Mutations in a minibinder against a PadR regulator domain

The site on this target, a PadR N-terminal domain-containing transcription regulator from Chloroflexota, posed a mixed chemical problem. A binder had to cover leucine-rich helices while also accommodating a glycine-rich loop and several polar or charged side chains, which are costly to bury without partners.

Target sequence: MAWLAAGGPSYMNPFVGLVLSKGGGLLPLYVLHLLWRKPRFGNDIMRELEQRSNGTWASNPGAIYPLLRLLERNGLLRGEWEDADRRTRRIYHLTEQGRQEYLQLKEMMKPGLEEALGVLRELYDELYEKA

Starting 76-residue minibinder: DVYREGYELFEFGEETGEFNYPSQAFIARMALRSLAIERGSPEAERLLREFEAANVNDPETRERLFAKFRELMEAA

Here is the predicted structure of the unmutated complex.
């Protein structure tokens, strides 16, 4: 089996491990995707991840806010206070550099996702076509 | 420091398996860029260019680059 030979559990191709990890570690890509669609508050990003992943991707606030700060420092996001005087919520915009990084990361991940889908199709056919 | 937060996020991904390898490499690139900006590190700039040119789906290349990344972050 090619996907077992290619990585096994401790070295597994994250895209092939999507079934096992319920989200496959796509967090940075999906955060960028949400912002590519429209500007969002940080808590909106958390809520969308939770809804999409049924809790898997949004399970660690300790990863999301450091990721947002890292992306902002690198110029991929631009944050603004909703109300500059009260600073209640910070809305994030994807920058032009952020759009380019998003598109690049998306293309980098595509072959792995296609491979994972193929492996799952082959496995499903083997298990359920043989009885 | 933001580069340190990036390294902590990278370590979180390694410990938990929550990030795939392209995501791990992406986080490493952001941490390296932050280190280069914050400290003016030529080593961070050189390693960032290596990551940008690399195929991180190749295990040998990935392990070599991640090892260099960890060494640089520990020294910073």
């Amino acid at each position: 089996m090619a996907w077992l030979a290619a990585g096994g559990p401790s070295y597994m191709n994250p895209f092939v491990g999507l079934v096992l990890s319920k989200g496959g570690g796509l967090l940075p890509l999906y955060v960028l995707h949400l912002l590519w669609r429209k500007p969002r508050f940080g808590n909106d990003i958390m809520r969308e991840l939770e809804q999409r992943s049924n809790g898997t991707w949004a399970s660690n606030p300790g990863a999301i806010y450091p990721l947002l700060r890292l992306l902002e420092r690198n110029g991929l996001l631009r944050g603004e206070w909703e109300d500059a005087d009260r600073r209640t919520r910070r809305i994030y915009h994807l920058t032009e550099q952020g759009r380019q990084e998003y598109l690049q990361l998306k293309e980098m991940m595509k072959p792995g996702l296609e491979e994972a889908l193929g492996v799952l199709r082959e496995l499903y056919d083997e298990l359920y076509e043989k009885a | 420091d933001v580069y340190r937060e990036g390294y902590e996020l990278f370590e979180f991904g390694e410990e938990t398996g929550e990030f795939n390898y392209p995501s791990q490499a992406f986080i490493a690139r952001m941490a390296l860029r932050s280190l280069a900006i914050e400290r003016g590190s030529p080593e961070a700039e050189r390693l960032l260019r290596e990551f940008e040119a690399a195929n991180v789906n190749d295990p040998e290349t990935r392990e070599r680059l991640f090892a260099k990344f960890r060494e640089l972050m520990e020294a910073a």

Every structure and effect on binding described here was predicted computationally, and none was measured. Each round made one mutation in the current lead, which at first was the starting design.

Round 1 changed binder glutamate 18 to isoleucine, in a loop where its backbone had hydrogen-bonded to that of target Gly25. Predicted binding was essentially unchanged, and the mutation was not kept. Ile18 lost the hydrogen bond and lay against target Asn60, an exchange that may have roughly balanced out.

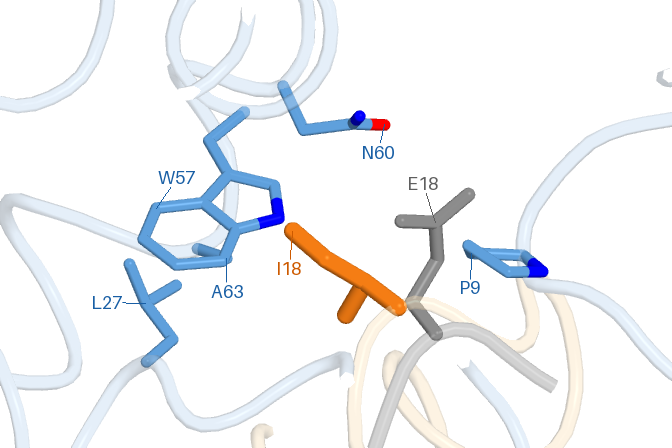
Glutamate 18 (gray) to isoleucine (orange), with target residues including Leu27, Asn60 and Ala63 in blue. The close-ups each come from a single predicted structure, whose polar contacts are dashed; the text follows the consensus of the predictions, so the two can differ.

Round 2 mutated phenylalanine 26 to leucine in the binder's second helix, where the ring had nestled among target Pro28, Leu32, Leu71, Leu76 and Leu105. Binding was predicted to stay about level, so the lead stood. Leucine only grazed this patch, but the binder shifted and formed new hydrogen bonds to the backbone of target Gly25 and Met108, perhaps offsetting its losses.

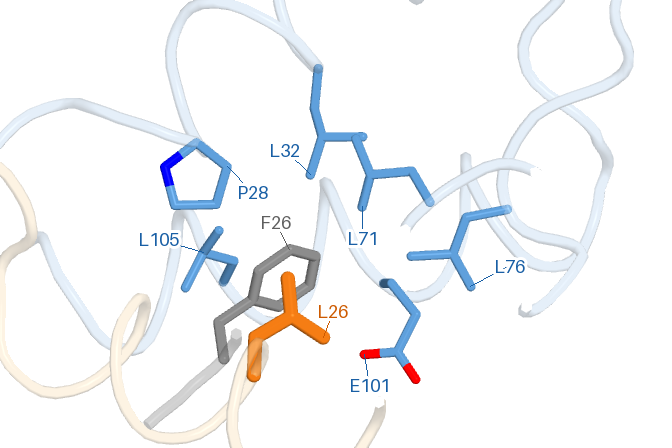
Phenylalanine 26 to leucine, with target Pro28, Leu32, Leu71, Leu76 and Leu105.

In round 3, the mutation was isoleucine 37 to alanine, at a second-helix position that had just brushed target Arg73. It made little predicted difference and was set aside. Alanine had no lasting target contact, suggesting that the larger side chain had contributed little.

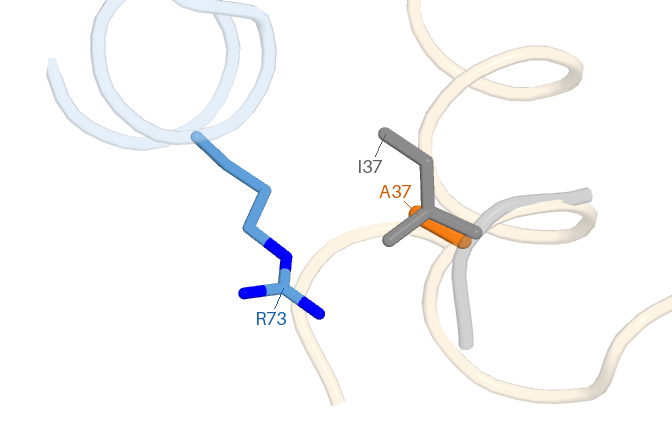
Isoleucine 37 to alanine, with target Arg73.

Round 4 changed glutamate 5 to valine in the binder's first helix, where the carboxylate had formed a salt bridge with target Arg69. Predicted binding held steady, and glutamate stayed. Valine rested against target Pro66, so a nonpolar contact may have substituted for the charge pair.

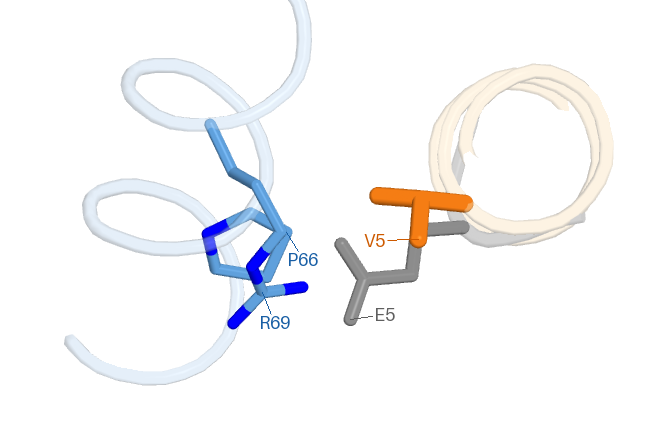
Glutamate 5 to valine, with target Pro66 and Arg69.

Round 5 mutated arginine 33 to threonine. From the second helix, the arginine had touched target Asn74 and paired with target Glu101. The mutation was predicted to weaken binding greatly and was discarded. The variant could not be placed reliably on the target, leaving no contacts to interpret, although threonine's beta-branched side chain is generally unfavorable in helices.

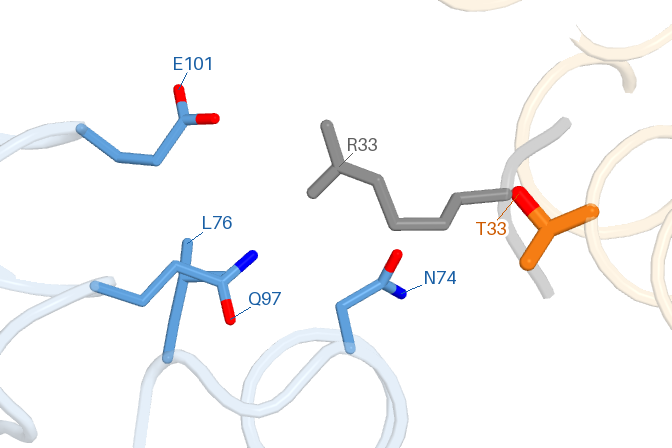
Arginine 33 to threonine, overlaid on the earlier design's pose, with target Asn74 and Glu101.

Round 6 changed proline 22 to tryptophan, early in the second helix, where proline had met target Phe15 and Met109. No clear change in binding was predicted, and the lead was retained. Tryptophan contacted target Met108 and Met109, apparently trading one hydrophobic partner for another.

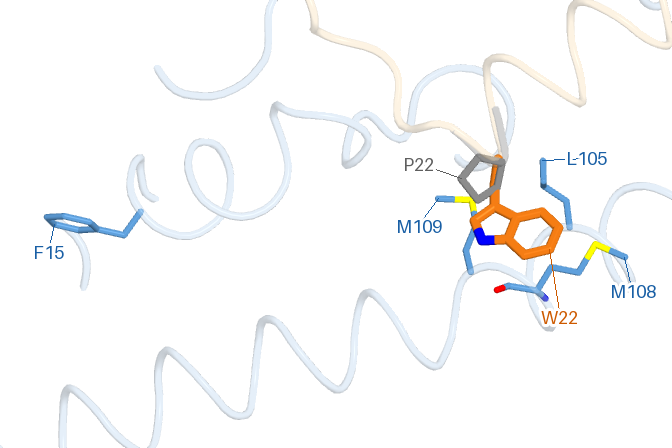
Proline 22 to tryptophan, with target Phe15, Met108 and Met109.

Round 7 revisited the binder's salt bridge to target Arg69, changing glutamate 5 to alanine. This was predicted to diminish binding and was dropped. Alanine made no persistent target contact. Unlike valine, it was probably too small to make up for the lost charge pair by reaching target Pro66.

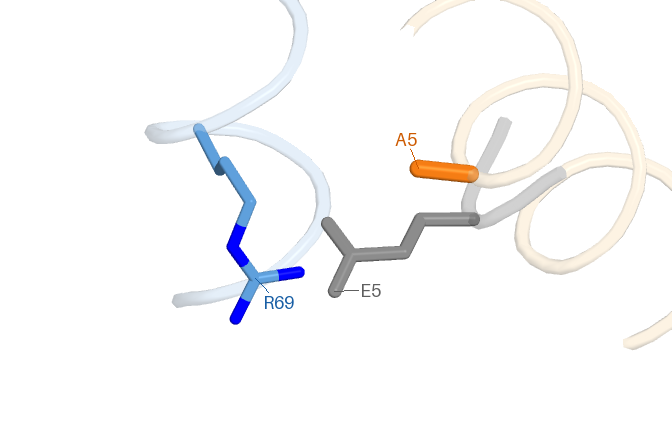
Glutamate 5 to alanine, with target Arg69.

Round 8 mutated binder arginine 33 to tyrosine, again replacing the partner of target Asn74 and Glu101. Binding was predicted to weaken, so arginine remained. Tyrosine only skimmed Asn74, and binder Val2 lost contact with target Leu70. The ring seemingly offered little in return for the interactions it removed.

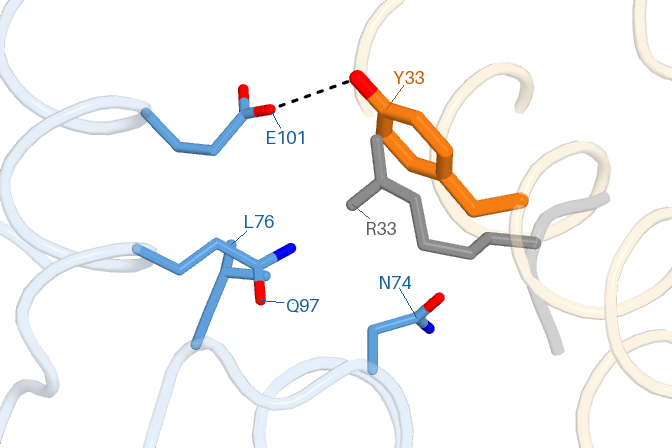
Arginine 33 to tyrosine, with target Asn74, Leu76, Gln97 and Glu101.

Round 9 changed arginine 33 to asparagine, at the same position beside target Asn74 and Glu101. The mutation was predicted to boost binding, and this variant became the current lead. Asn33 hydrogen-bonded to Asn74, suggesting that a short amide suited the target's own amide. Because asparagine also gave up the salt bridge, that loss alone could not explain the threonine and tyrosine results.

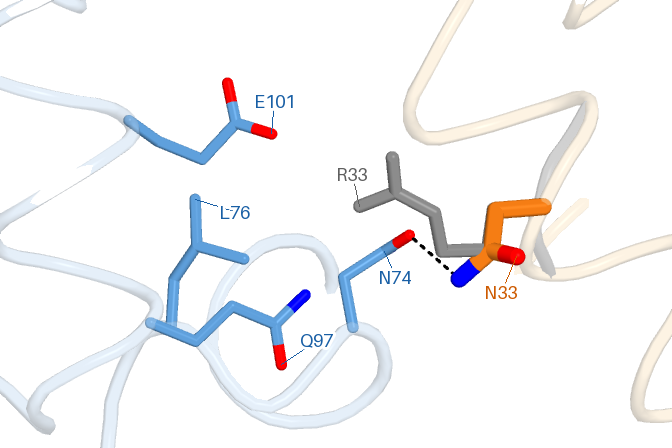
Arginine 33 to asparagine, with target Asn74, Leu76, Gln97 and Glu101.

Round 10 mutated binder phenylalanine 26 to valine, removing the ring that lay against target Pro28 and four leucines. The change was predicted to diminish binding and was not adopted. Valine reached only target Leu105, and binder Ser23 lost its hydrogen bond to target Gly25. Leucine had lost that bond too, but the smaller valine brought no new hydrogen bonds, which may explain the difference.

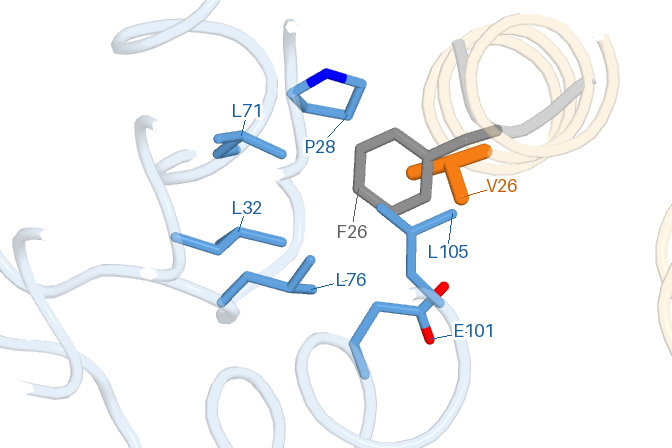
Phenylalanine 26 to valine, with target Pro28, Leu32, Leu71, Leu76 and Leu105.

In round 11, binder proline 22 was changed to tyrosine, next to target Phe15 and Met109. Predicted binding was much the same, and proline stayed. Tyrosine kept both contacts and added target Met108, but as with tryptophan, aromatic bulk appeared to bring no net benefit.

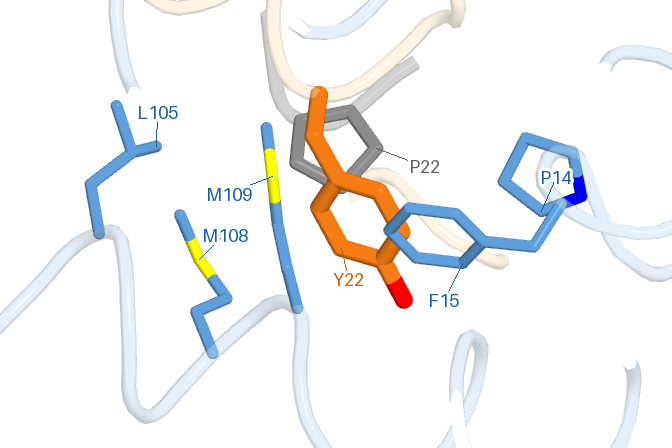
Proline 22 to tyrosine, with target Phe15, Met108 and Met109.

Round 12 changed phenylalanine 19 to leucine in the binder's loop, where the ring had leaned on target Leu27. This was predicted to strengthen binding, and Leu19 joined Asn33 in the current lead. The binder shifted, setting Leu19 against target Leu113 and Ala116, while binder Glu5, Asn20 and Pro22 gained contacts with target Pro66, Gly24 and Met108, respectively. The smaller, still hydrophobic side chain may have let the wider interface settle more closely.

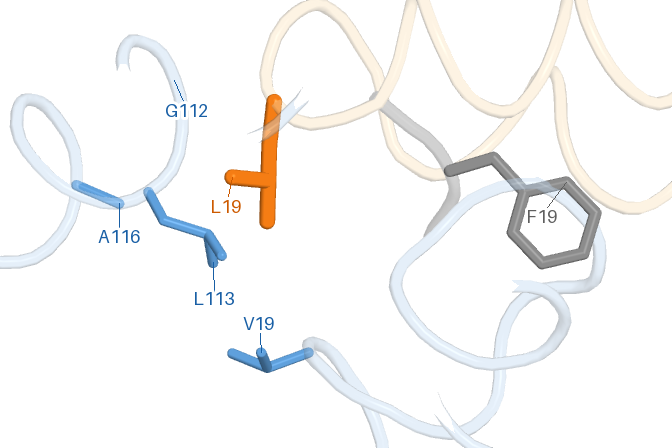
Phenylalanine 19 to leucine, with the old binder overlaid on the new pose beside target Val19, Gly112, Leu113 and Ala116.

Round 13 mutated glutamate 38 to lysine in the second helix, where glutamate had lain against target Arg73 in a salt bridge. The charge reversal was predicted to diminish binding sharply and was rejected. Lysine found no stable partner, the binder moved, and its Ile37 also lost contact with Arg73. Replacing attraction with repulsion between like charges was the likely cause.

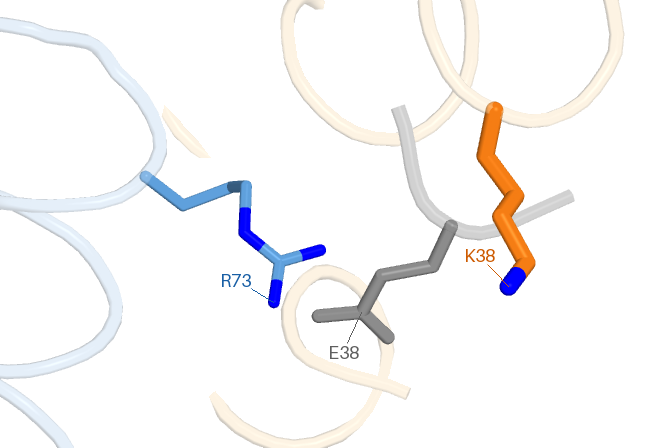
Glutamate 38 to lysine, with target Arg73.

Round 14 changed valine 2 to glycine in the first helix, where valine had touched target Leu70 and Arg73. With binding predicted to weaken, valine was kept. Glycine made only faint contact with either residue, and new contacts from binder Glu5 and Leu9 came with losses at target Gly24 and Asn74. Reduced nonpolar surface and a more flexible helix may both have contributed.

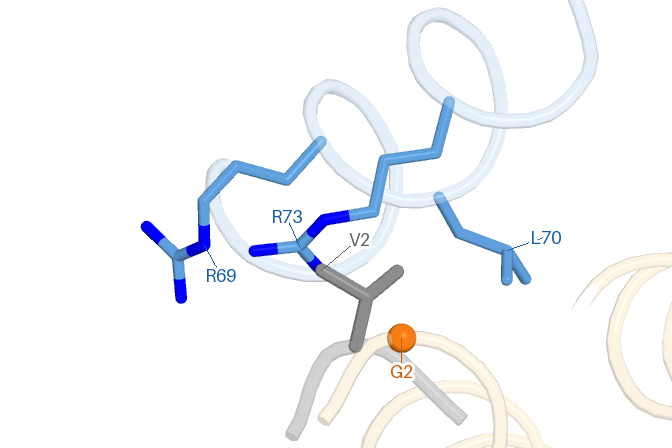
Valine 2 to glycine, with target Arg69, Leu70 and Arg73.

Round 15 returned binder asparagine 33 to arginine, replacing an amide that had both touched and hydrogen-bonded to target Asn74. The reversion was predicted to weaken binding and was not retained. In a shifted pose, arginine still touched Asn74 but neither made the hydrogen bond nor recovered its salt bridge to target Glu101, supporting the inferred value of the amide pairing.

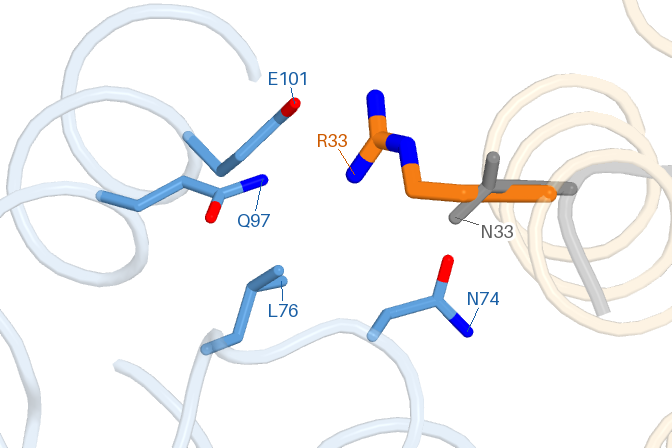
Asparagine 33 to arginine, with target Asn74 and Glu101.

Round 16 mutated serine 34 to aspartate in the second helix, where serine had hydrogen-bonded to target Asn74. This was predicted to diminish binding, leaving the lead in place. Aspartate formed a salt bridge with target Arg73, but the binder shifted and lost contacts with target Asn74 and Gly24. The new charge pair apparently did not repay that disruption.

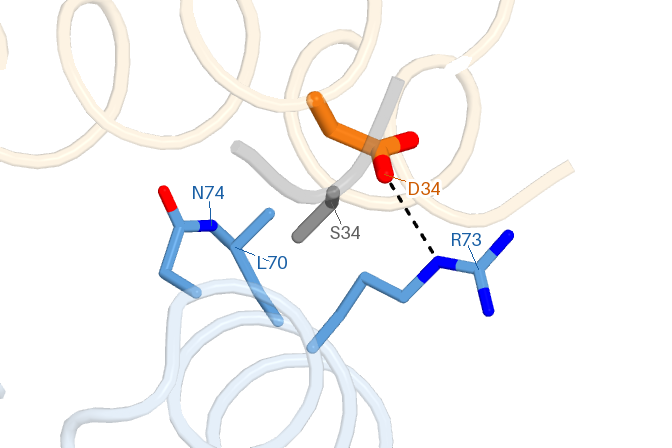
Serine 34 to aspartate, with target Leu70, Arg73 and Asn74.

The best design was the lead from round 12, carrying arginine 33 to asparagine and phenylalanine 19 to leucine. Together these were predicted to strengthen binding greatly over the start, and the interface was modelled with confidence.

Final sequence: DVYREGYELFEFGEETGELNYPSQAFIARMALNSLAIERGSPEAERLLREFEAANVNDPETRERLFAKFRELMEAA

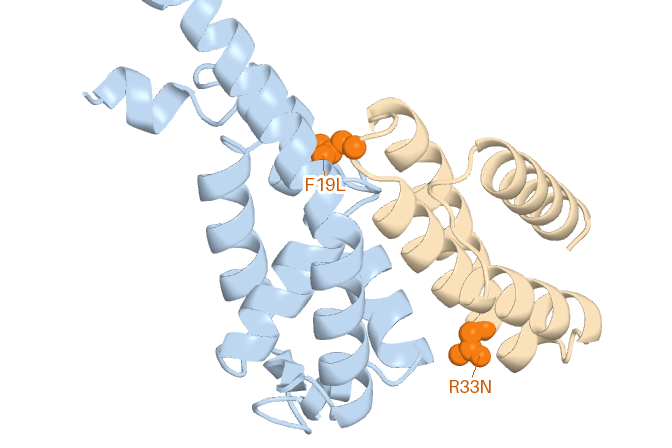
The final complex, with the target pale blue, the binder pale orange, and binder side chains Leu19 and Asn33 as orange spheres.

Overall, the predictions favored a binder that matched both chemistries of the site. On the polar side, they favored an acid at binder position 38 facing target Arg73, and short, neutral hydrogen-bonding residues, Asn33 and Ser34, facing target Asn74. On the nonpolar side, they favored leucine at 19 against target Leu113 and Ala116, phenylalanine or leucine at 26 by the leucine cluster, and valine at 2 against target Leu70. Position 5 needed a side chain that reached the target, whether by charge pairing or nonpolar contact, while 18, 22 and 37 tolerated the mutations tried. The predictions argued most strongly against lysine at 38 and threonine at 33, and also against tyrosine or arginine at 33, aspartate at 34, and shrinking positions 2, 5 and 26 to glycine, alanine and valine, respectively.